Replacements in a minibinder against an HTH hxlR-type domain-containing protein

The binder covered a patch of an HTH hxlR-type domain-containing protein made up of helices rich in arginine and lysine, neighbouring strands, and a proline-rich loop. All structures and effects described here came from computation, not from experiment.

Target sequence: MAKKYENAPTCALDYAFRRIGGKYKGRILWYLHNRKVLRYGELRKILCDITPKMLTQSLRELEEDVLIHRQVYLEVPPKVEYSLTEVGKELIPFLDHLKKWGDEQILKEKLKPQPESSGKMEMAS

Starting binder, 84 residues: MSKEEIDEEIDYELIVLAVEIGDAFDVDDEQQKELAKVADKAKENGLSPEEIVKPFKKVFEKAGYDVSDDEFIEDLIQFVEELQ

Predicted complex (target, then binder):
Amino acid sequence: MAKKYENAPTCALDYAFRRIGGKYKGRILWYLHNRKVLRYGELRKILCDITPKMLTQSLRELEEDVLIHRQVYLEVPPKVEYSLTEVGKELIPFLDHLKKWGDEQILKEKLKPQPESSGKMEMAS
Amino acid sequence: MSKEEIDEEIDYELIVLAVEIGDAFDVDDEQQKELAKVADKAKENGLSPEEIVKPFKKVFEKAGYDVSDDEFIEDLIQFVEELQ
């Protein structure tokens, strides 16, 4: 029993938001979709507003929920890579729709989104 | 260092810690190797977060990284604590 609080979700949306809610998890999944494989430092640079504490916590929770895979390579020096699991990939159509909805709301409100890592992110979008 | 020693089914969380700290601070391959050695020693000795941070800090100091910034040290300690 990995998590104390997951014994009885009230509905499917409750289940889903317990796993992907918050500021960072959906963004992590989206960028892993776009880049296929990312290292910790690459994720930190793409999510430039995230602290190491929040990134680490988010990655561990996503891994515990089996939405991402952590691959450790015991070479010299060692390397750690993150990628989506098959279950994690199933969330991408929802995140894509949410992004498109957000893009439209930003445009309707005449807001100018702040670029995170504009050169790299514009290639993915 | 043999691949069999690396492939043992032990908890590699301290090695992951060393890699992720190195990635977060853009260290080079030599510095990454040194961080991995610190993680191996800390794993063998059951060290606390502060006992791990001190030798990690030494690696950064030898590499010429400025560790006098209080925010840097606080971030490093928090990073280590979250990976425990």

The binder's first helix lay across the target's strands and reached Tyr40 and Arg44. Its second helix met the loop at the target's Pro77 and Pro78, and its fourth faced the target's Pro52, Lys53 and Thr56. Each step was made on the best design so far and compared with it.

The first step was E13L/D29Q. The binder's Glu13 had formed a salt bridge with the target's Arg70, and its Asp29 had rested on the target's Pro77. The pair likely made a looser binder, and the starting design was kept. No reliable pose emerged. Leucine cannot pair with arginine's charge, a plausible cost, though Gln29 may have contributed.

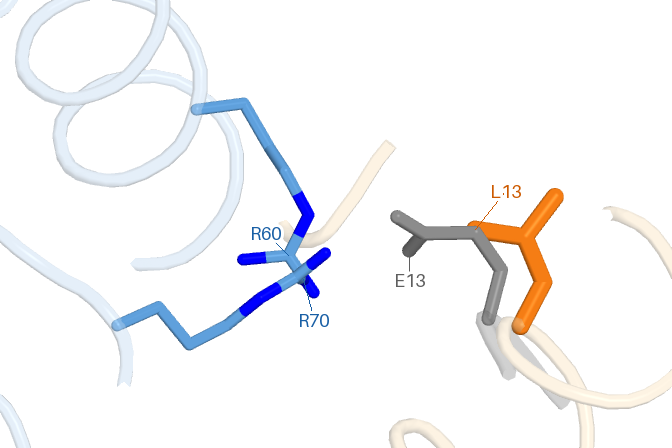
E13L overlaid on the earlier pose near the target's Arg60 and Arg70, with the old side chain gray, the new one orange and target residues blue. Only one of the repeated predictions is pictured each time, with dashes for its possible hydrogen bonds; only those that persist from model to model count as bonds in the text.

In V19A/L76V, the binder's Val19 had sat against the target's Pro78, Lys79 and Val80, while its Leu76 had no lasting target contact. The computed outcome was strongly negative for binding, with no dependable pose. Alanine probably left that nonpolar patch underfilled, and shortening Leu76 might also have disturbed the binder's own packing.

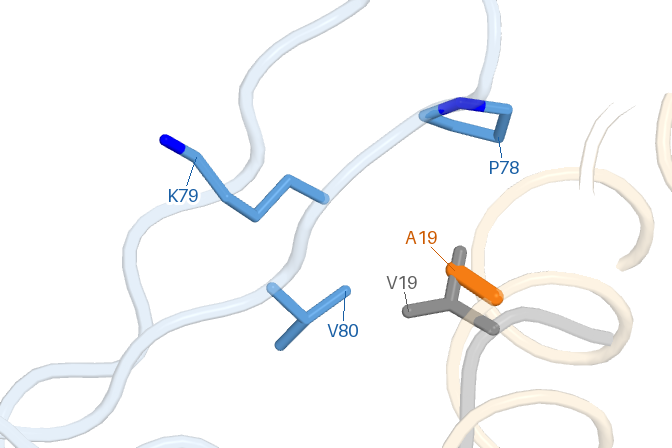
V19A beside the target's Pro78, Lys79 and Val80.

F79Y/L83Q changed the fourth helix, where Phe79 had touched the target's Tyr40 and Pro52, and Leu83 the target's Thr56. Predicted binding was essentially unaffected, and the starting design stayed. The pose shifted: Tyr79 lay against the target's Thr56 and Arg60, and Gln83 made no steady contact. The binder's Phe72 gained the target's Arg44 and Pro52, while its Glu82 left the target's Lys53. Gains and losses apparently cancelled.

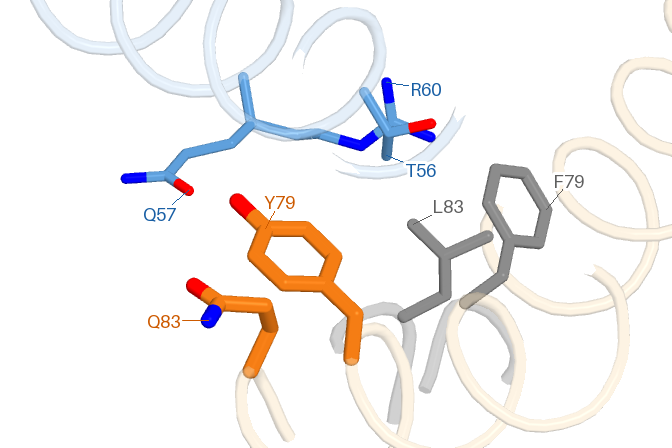
F79Y/L83Q near the target's Thr56, Gln57 and Arg60, with the old binder overlaid on the new pose.

Next came D23W/Q32I. The binder's Asp23 had paired with the target's Arg39 and leaned on Tyr40 beside it, and its Gln32 had touched the target's Pro77. In the prediction, the change seemed to hurt badly. The binder could not be placed with confidence. Trading a salt bridge for a bulky, uncharged ring was a likely cause, although Ile32 was not tested separately.

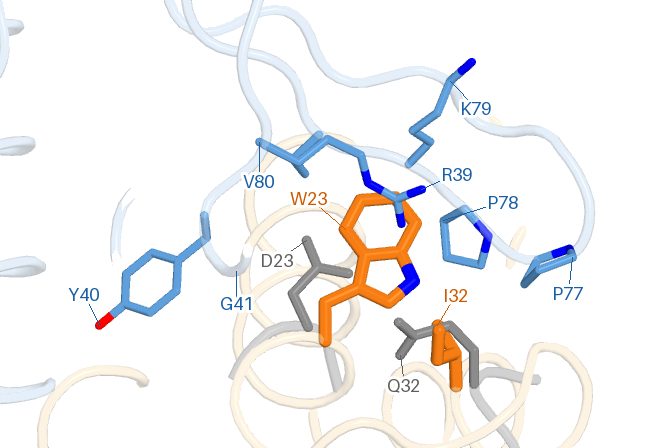
D23W/Q32I overlaid on the earlier pose near the target's Arg39, Tyr40 and Pro77.

I6V/D23W/A24Y again altered the binder's partner for the target's Arg39. The binder's Ile6 had no steady contact, and its Ala24 had touched the target's Tyr40 and Arg44, with a backbone hydrogen bond to the latter. This binder was predicted to fall far short of the best design so far, and its pose was unresolved. Besides losing the acid, it may have been crowded by two adjacent aromatic rings.

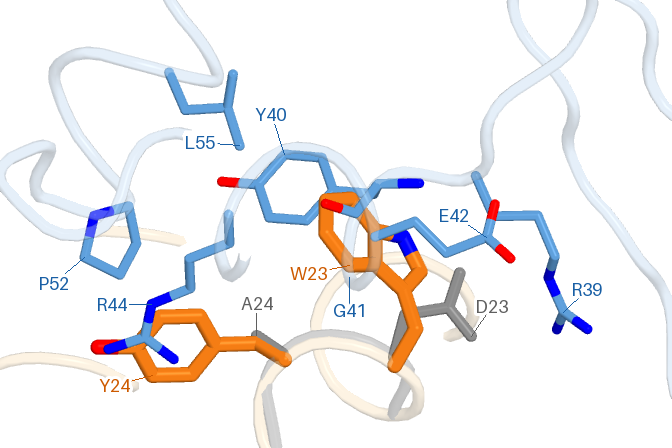
D23W/A24Y overlaid on the earlier pose near the target's Arg39, Tyr40, Arg44 and Pro52.

Q32W/F79I replaced the binder residues lying on the target's Pro77 and on its Tyr40 and Pro52, respectively. The variant was expected to bind much worse and gave no trustworthy pose. Both replacements of Gln32 had now accompanied large losses, so it may suit the edge of the loop better than a large hydrophobic residue. Isoleucine, branched close to the backbone, may also have fitted the fourth helix poorly.

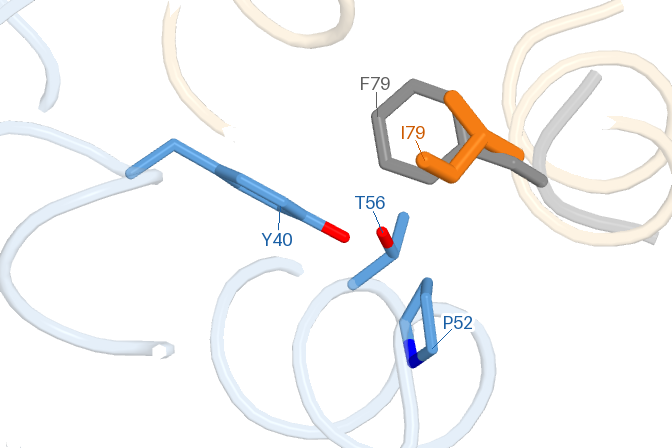
F79I beside the target's Tyr40, Pro52 and Thr56.

I6V/A36R combined a position without steady contact and the binder's Ala36, which had nestled against the target's Pro78. It likely made a far looser binder, with no convincing pose. A long, charged arginine probably could not fit where a methyl group had met the proline ring.

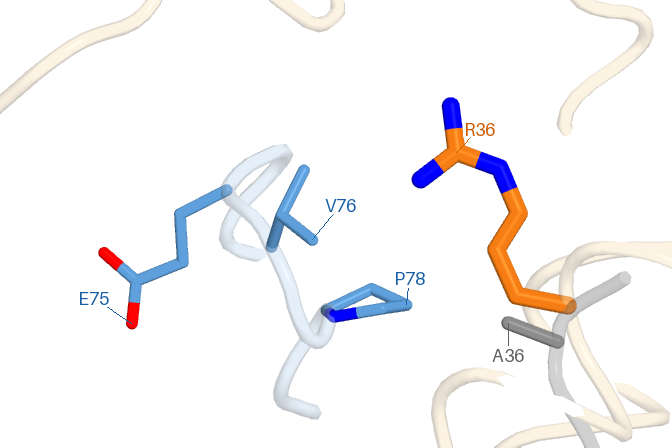
A36R beside the target's Glu75, Val76 and Pro78.

In D7K/A24P/D28S, only Ala24 had held the target steadily, at Tyr40 and Arg44. The computed effect on binding was sharply negative, and no pose could be trusted. Proline may have distorted the end of the first helix. Removing two acids and adding a lysine could also have weakened attraction to this basic surface.

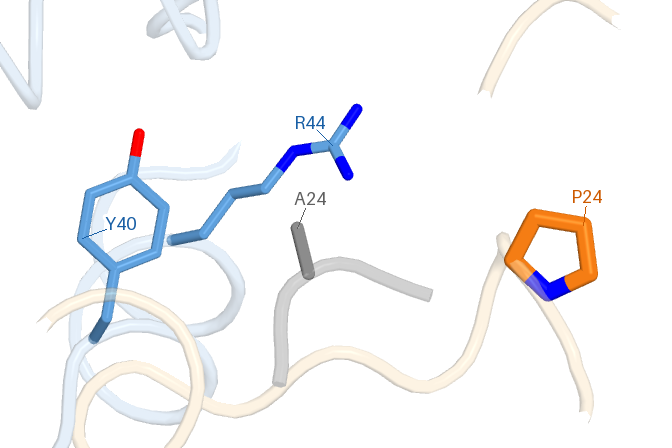
A24P overlaid on the earlier pose near the target's Tyr40 and Arg44.

The next step examined I6W/V16E. The binder's Ile6 had no regular partner, whereas its Val16 had lain against the target's Arg70 and Val80. Predicted binding was greatly diminished, and no firm pose was found. Glutamate may have put a charge where a small nonpolar group was needed, though Trp6 could have shared the blame.

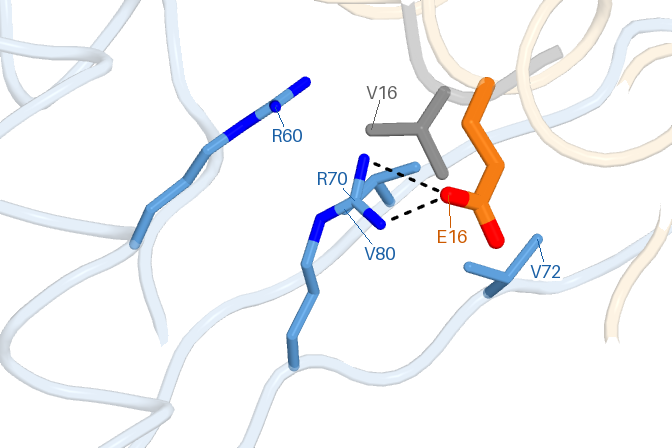
V16E among the target's Arg60, Arg70, Val72 and Val80.

V19P/D23E altered the binder's contacts with the target's Pro78, Lys79 and Val80 and with its Arg39 and Tyr40. The change seemed to hurt modelled binding severely, leaving the pose uncertain and the starting design still in place. Proline within the first helix probably broke its backbone hydrogen bonding. Glu23 kept the charge, but the effect of its extra length could not be separated.

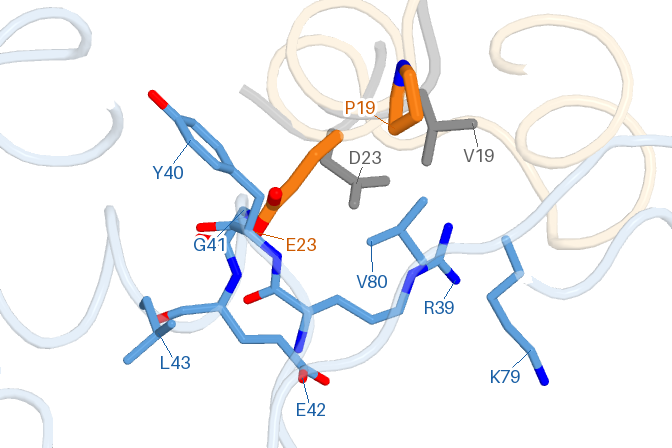
V19P/D23E overlaid on the earlier pose near the target's Arg39, Tyr40, Lys79 and Val80.

A24L/F60L/F79L introduced three leucines. Ala24 had touched the target's Tyr40 and Arg44, Phe79 the target's Tyr40 and Pro52, and Phe60, in the third helix, nothing steadily. This binder was predicted to outperform the best design so far by a wide margin, and all three replacements were carried forward. Leu24 reached the target's Arg44 and Pro52, Leu79 settled on the target's Thr56, and Leu60 still had no steady contact. The binder's Asp75 and Gln78 engaged the target's Lys53, while its Glu82 and Leu83 lost their contacts. Leu24 may have filled space near Pro52 that Phe79 vacated, without tyrosine's bulk or proline's backbone strain, but no single replacement could be credited.

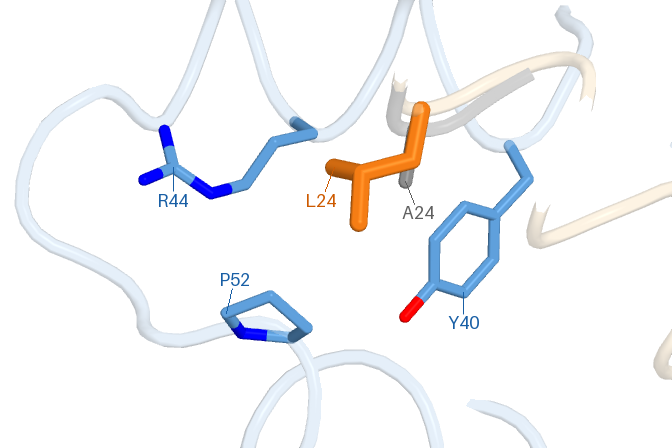
A24L beside the target's Tyr40, Arg44 and Pro52.

M1Y/L24M/D75T followed. Met1 had no steady contact, Leu24 had lain on the target's Arg44 and Pro52, and Asp75 on the target's Lys53. The variant was expected to bind worse and was set aside. Met24 touched the target's Tyr40 and Pro52 and made a backbone hydrogen bond to Arg44, while Thr75 touched the target's Pro52 and Lys53. Tyr1 found no partner. The binder's Asp23 lost a hydrogen bond to the backbone of the target's Tyr40. That loss, or the missing negative charge near Lys53, may have outweighed the new packing.

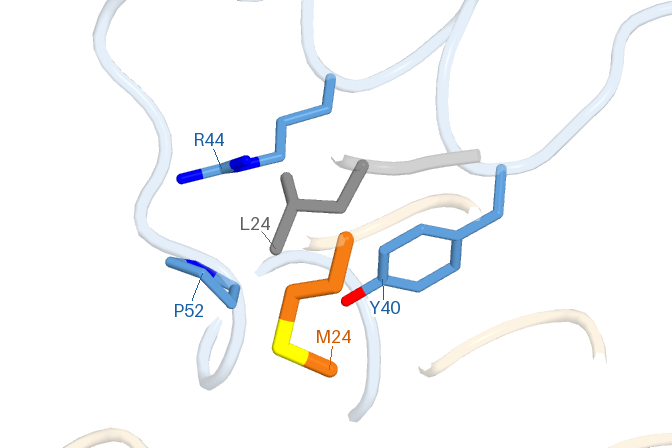
L24M beside the target's Tyr40, Arg44 and Pro52.

In D29W/F72D/Q78E, Asp29 had touched the target's Pro77, Phe72 had covered the target's Pro52, and Gln78 had hydrogen-bonded to the target's Lys53. The trio likely made a looser binder and was dropped. In a shifted pose, Trp29 spanned the target's Pro77 and Pro78, but neither Asp72 nor Glu78 held a contact. The binder's Glu82 gained the target's Lys53 and Gln57, while its Asp23 lost the bridge to the target's Arg39 and its Val19 left the target's Lys79. Swapping a ring on Pro52 for an acid may have unseated the binder.

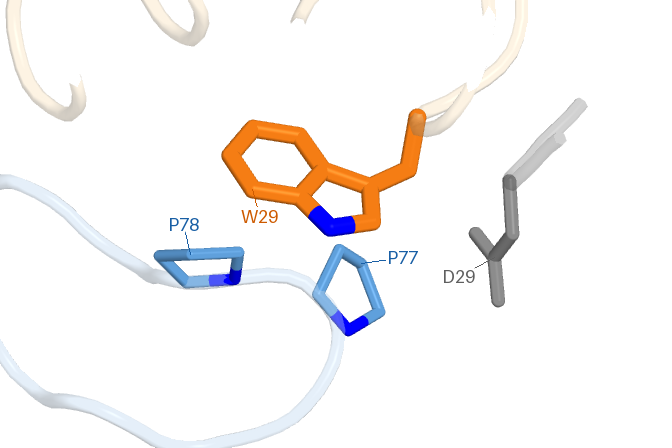
D29W near the target's Pro77 and Pro78, with the old binder overlaid on the new pose.

Y12E/E20N changed the first helix. Tyr12 had by then rested on the target's Val72, and Glu20 had touched the target's Tyr40, paired with its Arg60 and hydrogen-bonded to its Tyr82. The computed outcome was positive for binding, and both replacements were kept. Glu12 stayed on the target's Val72 and added a salt bridge to Arg70. Asn20 retained the target's Tyr40 and Tyr82 but gave up Arg60. The new bridge may have more than repaid the lost one.

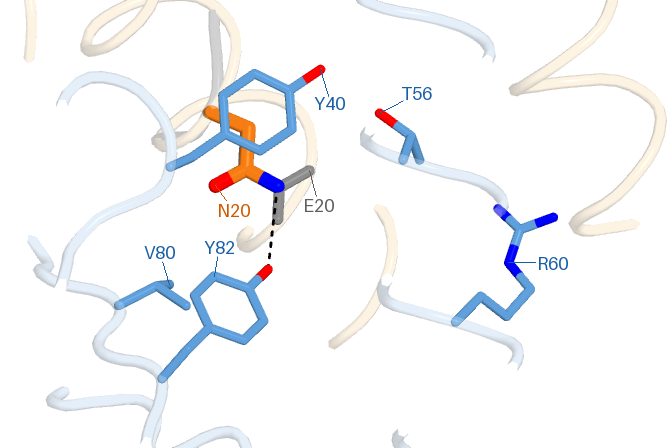
E20N among the target's Tyr40, Arg60 and Tyr82.

V16E/L83W replaced Val16, which sat on the target's Arg70 and Val80, and Leu83, which only grazed the target's Arg60. Modelled binding was greatly diminished, and the variant was discarded. Glu16 kept both contacts and formed a salt bridge to the target's Arg70 and a hydrogen bond to its Tyr82, but the binder's Glu12, Glu13 and Asn20 lost their bonds to those same residues. Trp83 made no steady contact, and new packing on the target's Gly41 and Pro52 did not compensate. Glu16 apparently competed with its neighbours, consistent with the earlier large loss involving V16E.

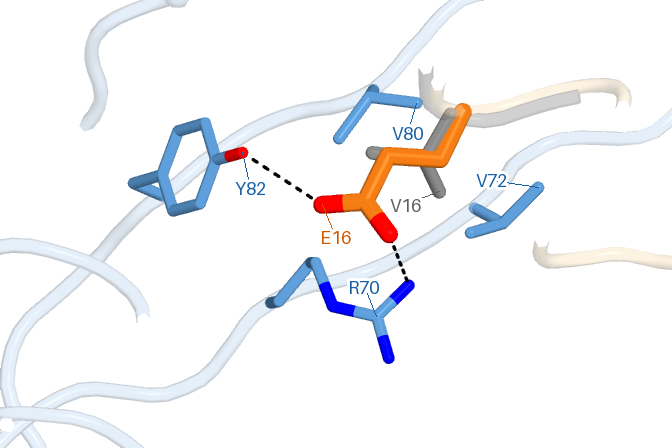
V16E among the target's Arg70, Val72, Val80 and Tyr82.

In K33V/Q78E, Lys33 had lain along the target's Val76 and Pro77, and Gln78 had hydrogen-bonded to the target's Lys53. The change seemed to help predicted binding, and both replacements were kept. Val33 touched only the target's Pro77, and Glu78 formed a salt bridge with the target's Lys53. The binder's Leu79 gained a backbone hydrogen bond to the target's Arg60, which Leu83 now packed against. Removing a lysine and adding an acid probably suited this basic target. Q78E had earlier accompanied a loss, so its value may depend on the surrounding residues and pose.

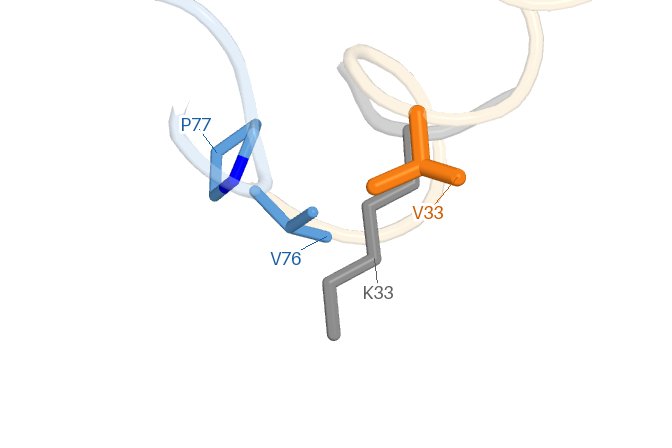
K33V beside the target's Val76 and Pro77.

The best design overall carried Y12E/E20N/A24L/K33V/F60L/Q78E/F79L. It was predicted to bind far better than the start, with a confidently modelled interface.

Final binder: MSKEEIDEEIDEELIVLAVNIGDLFDVDDEQQVELAKVADKAKENGLSPEEIVKPFKKVLEKAGYDVSDDEFIEDLIELVEELQ

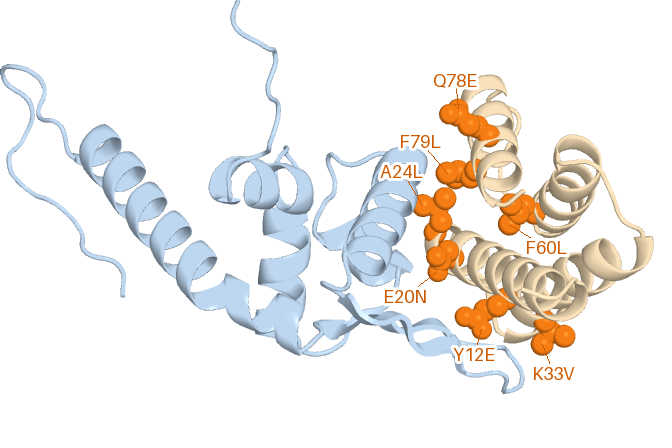
The final complex, with the target pale blue, the binder pale orange and the side chains that differ from the start as orange spheres.

The predictions favored binder acids facing the target's basic residues: Glu12 and Glu13 at Arg70, Asp23 at Arg39, Glu78 and Asp75 near Lys53, and Glu82 at Arg60. Between them, they favored compact nonpolar residues: Val16 and Val19 on the target's Val80, Ala36 on its Pro78, Leu24 among its Tyr40, Arg44 and Pro52, and Leu79 on its Thr56. The binder's Phe72 covered the target's Pro52, its Gln32 and Val33 lined the target's Pro77, and its polar Asn20 bonded to the target's Tyr82. The predictions disfavored prolines in the first helix, alanine at binder position 19, bulky residues at 23, 32 and 36, aspartate at 72, and an extra acid at 16. Because replacements always came in groups, these preferences remained inferences.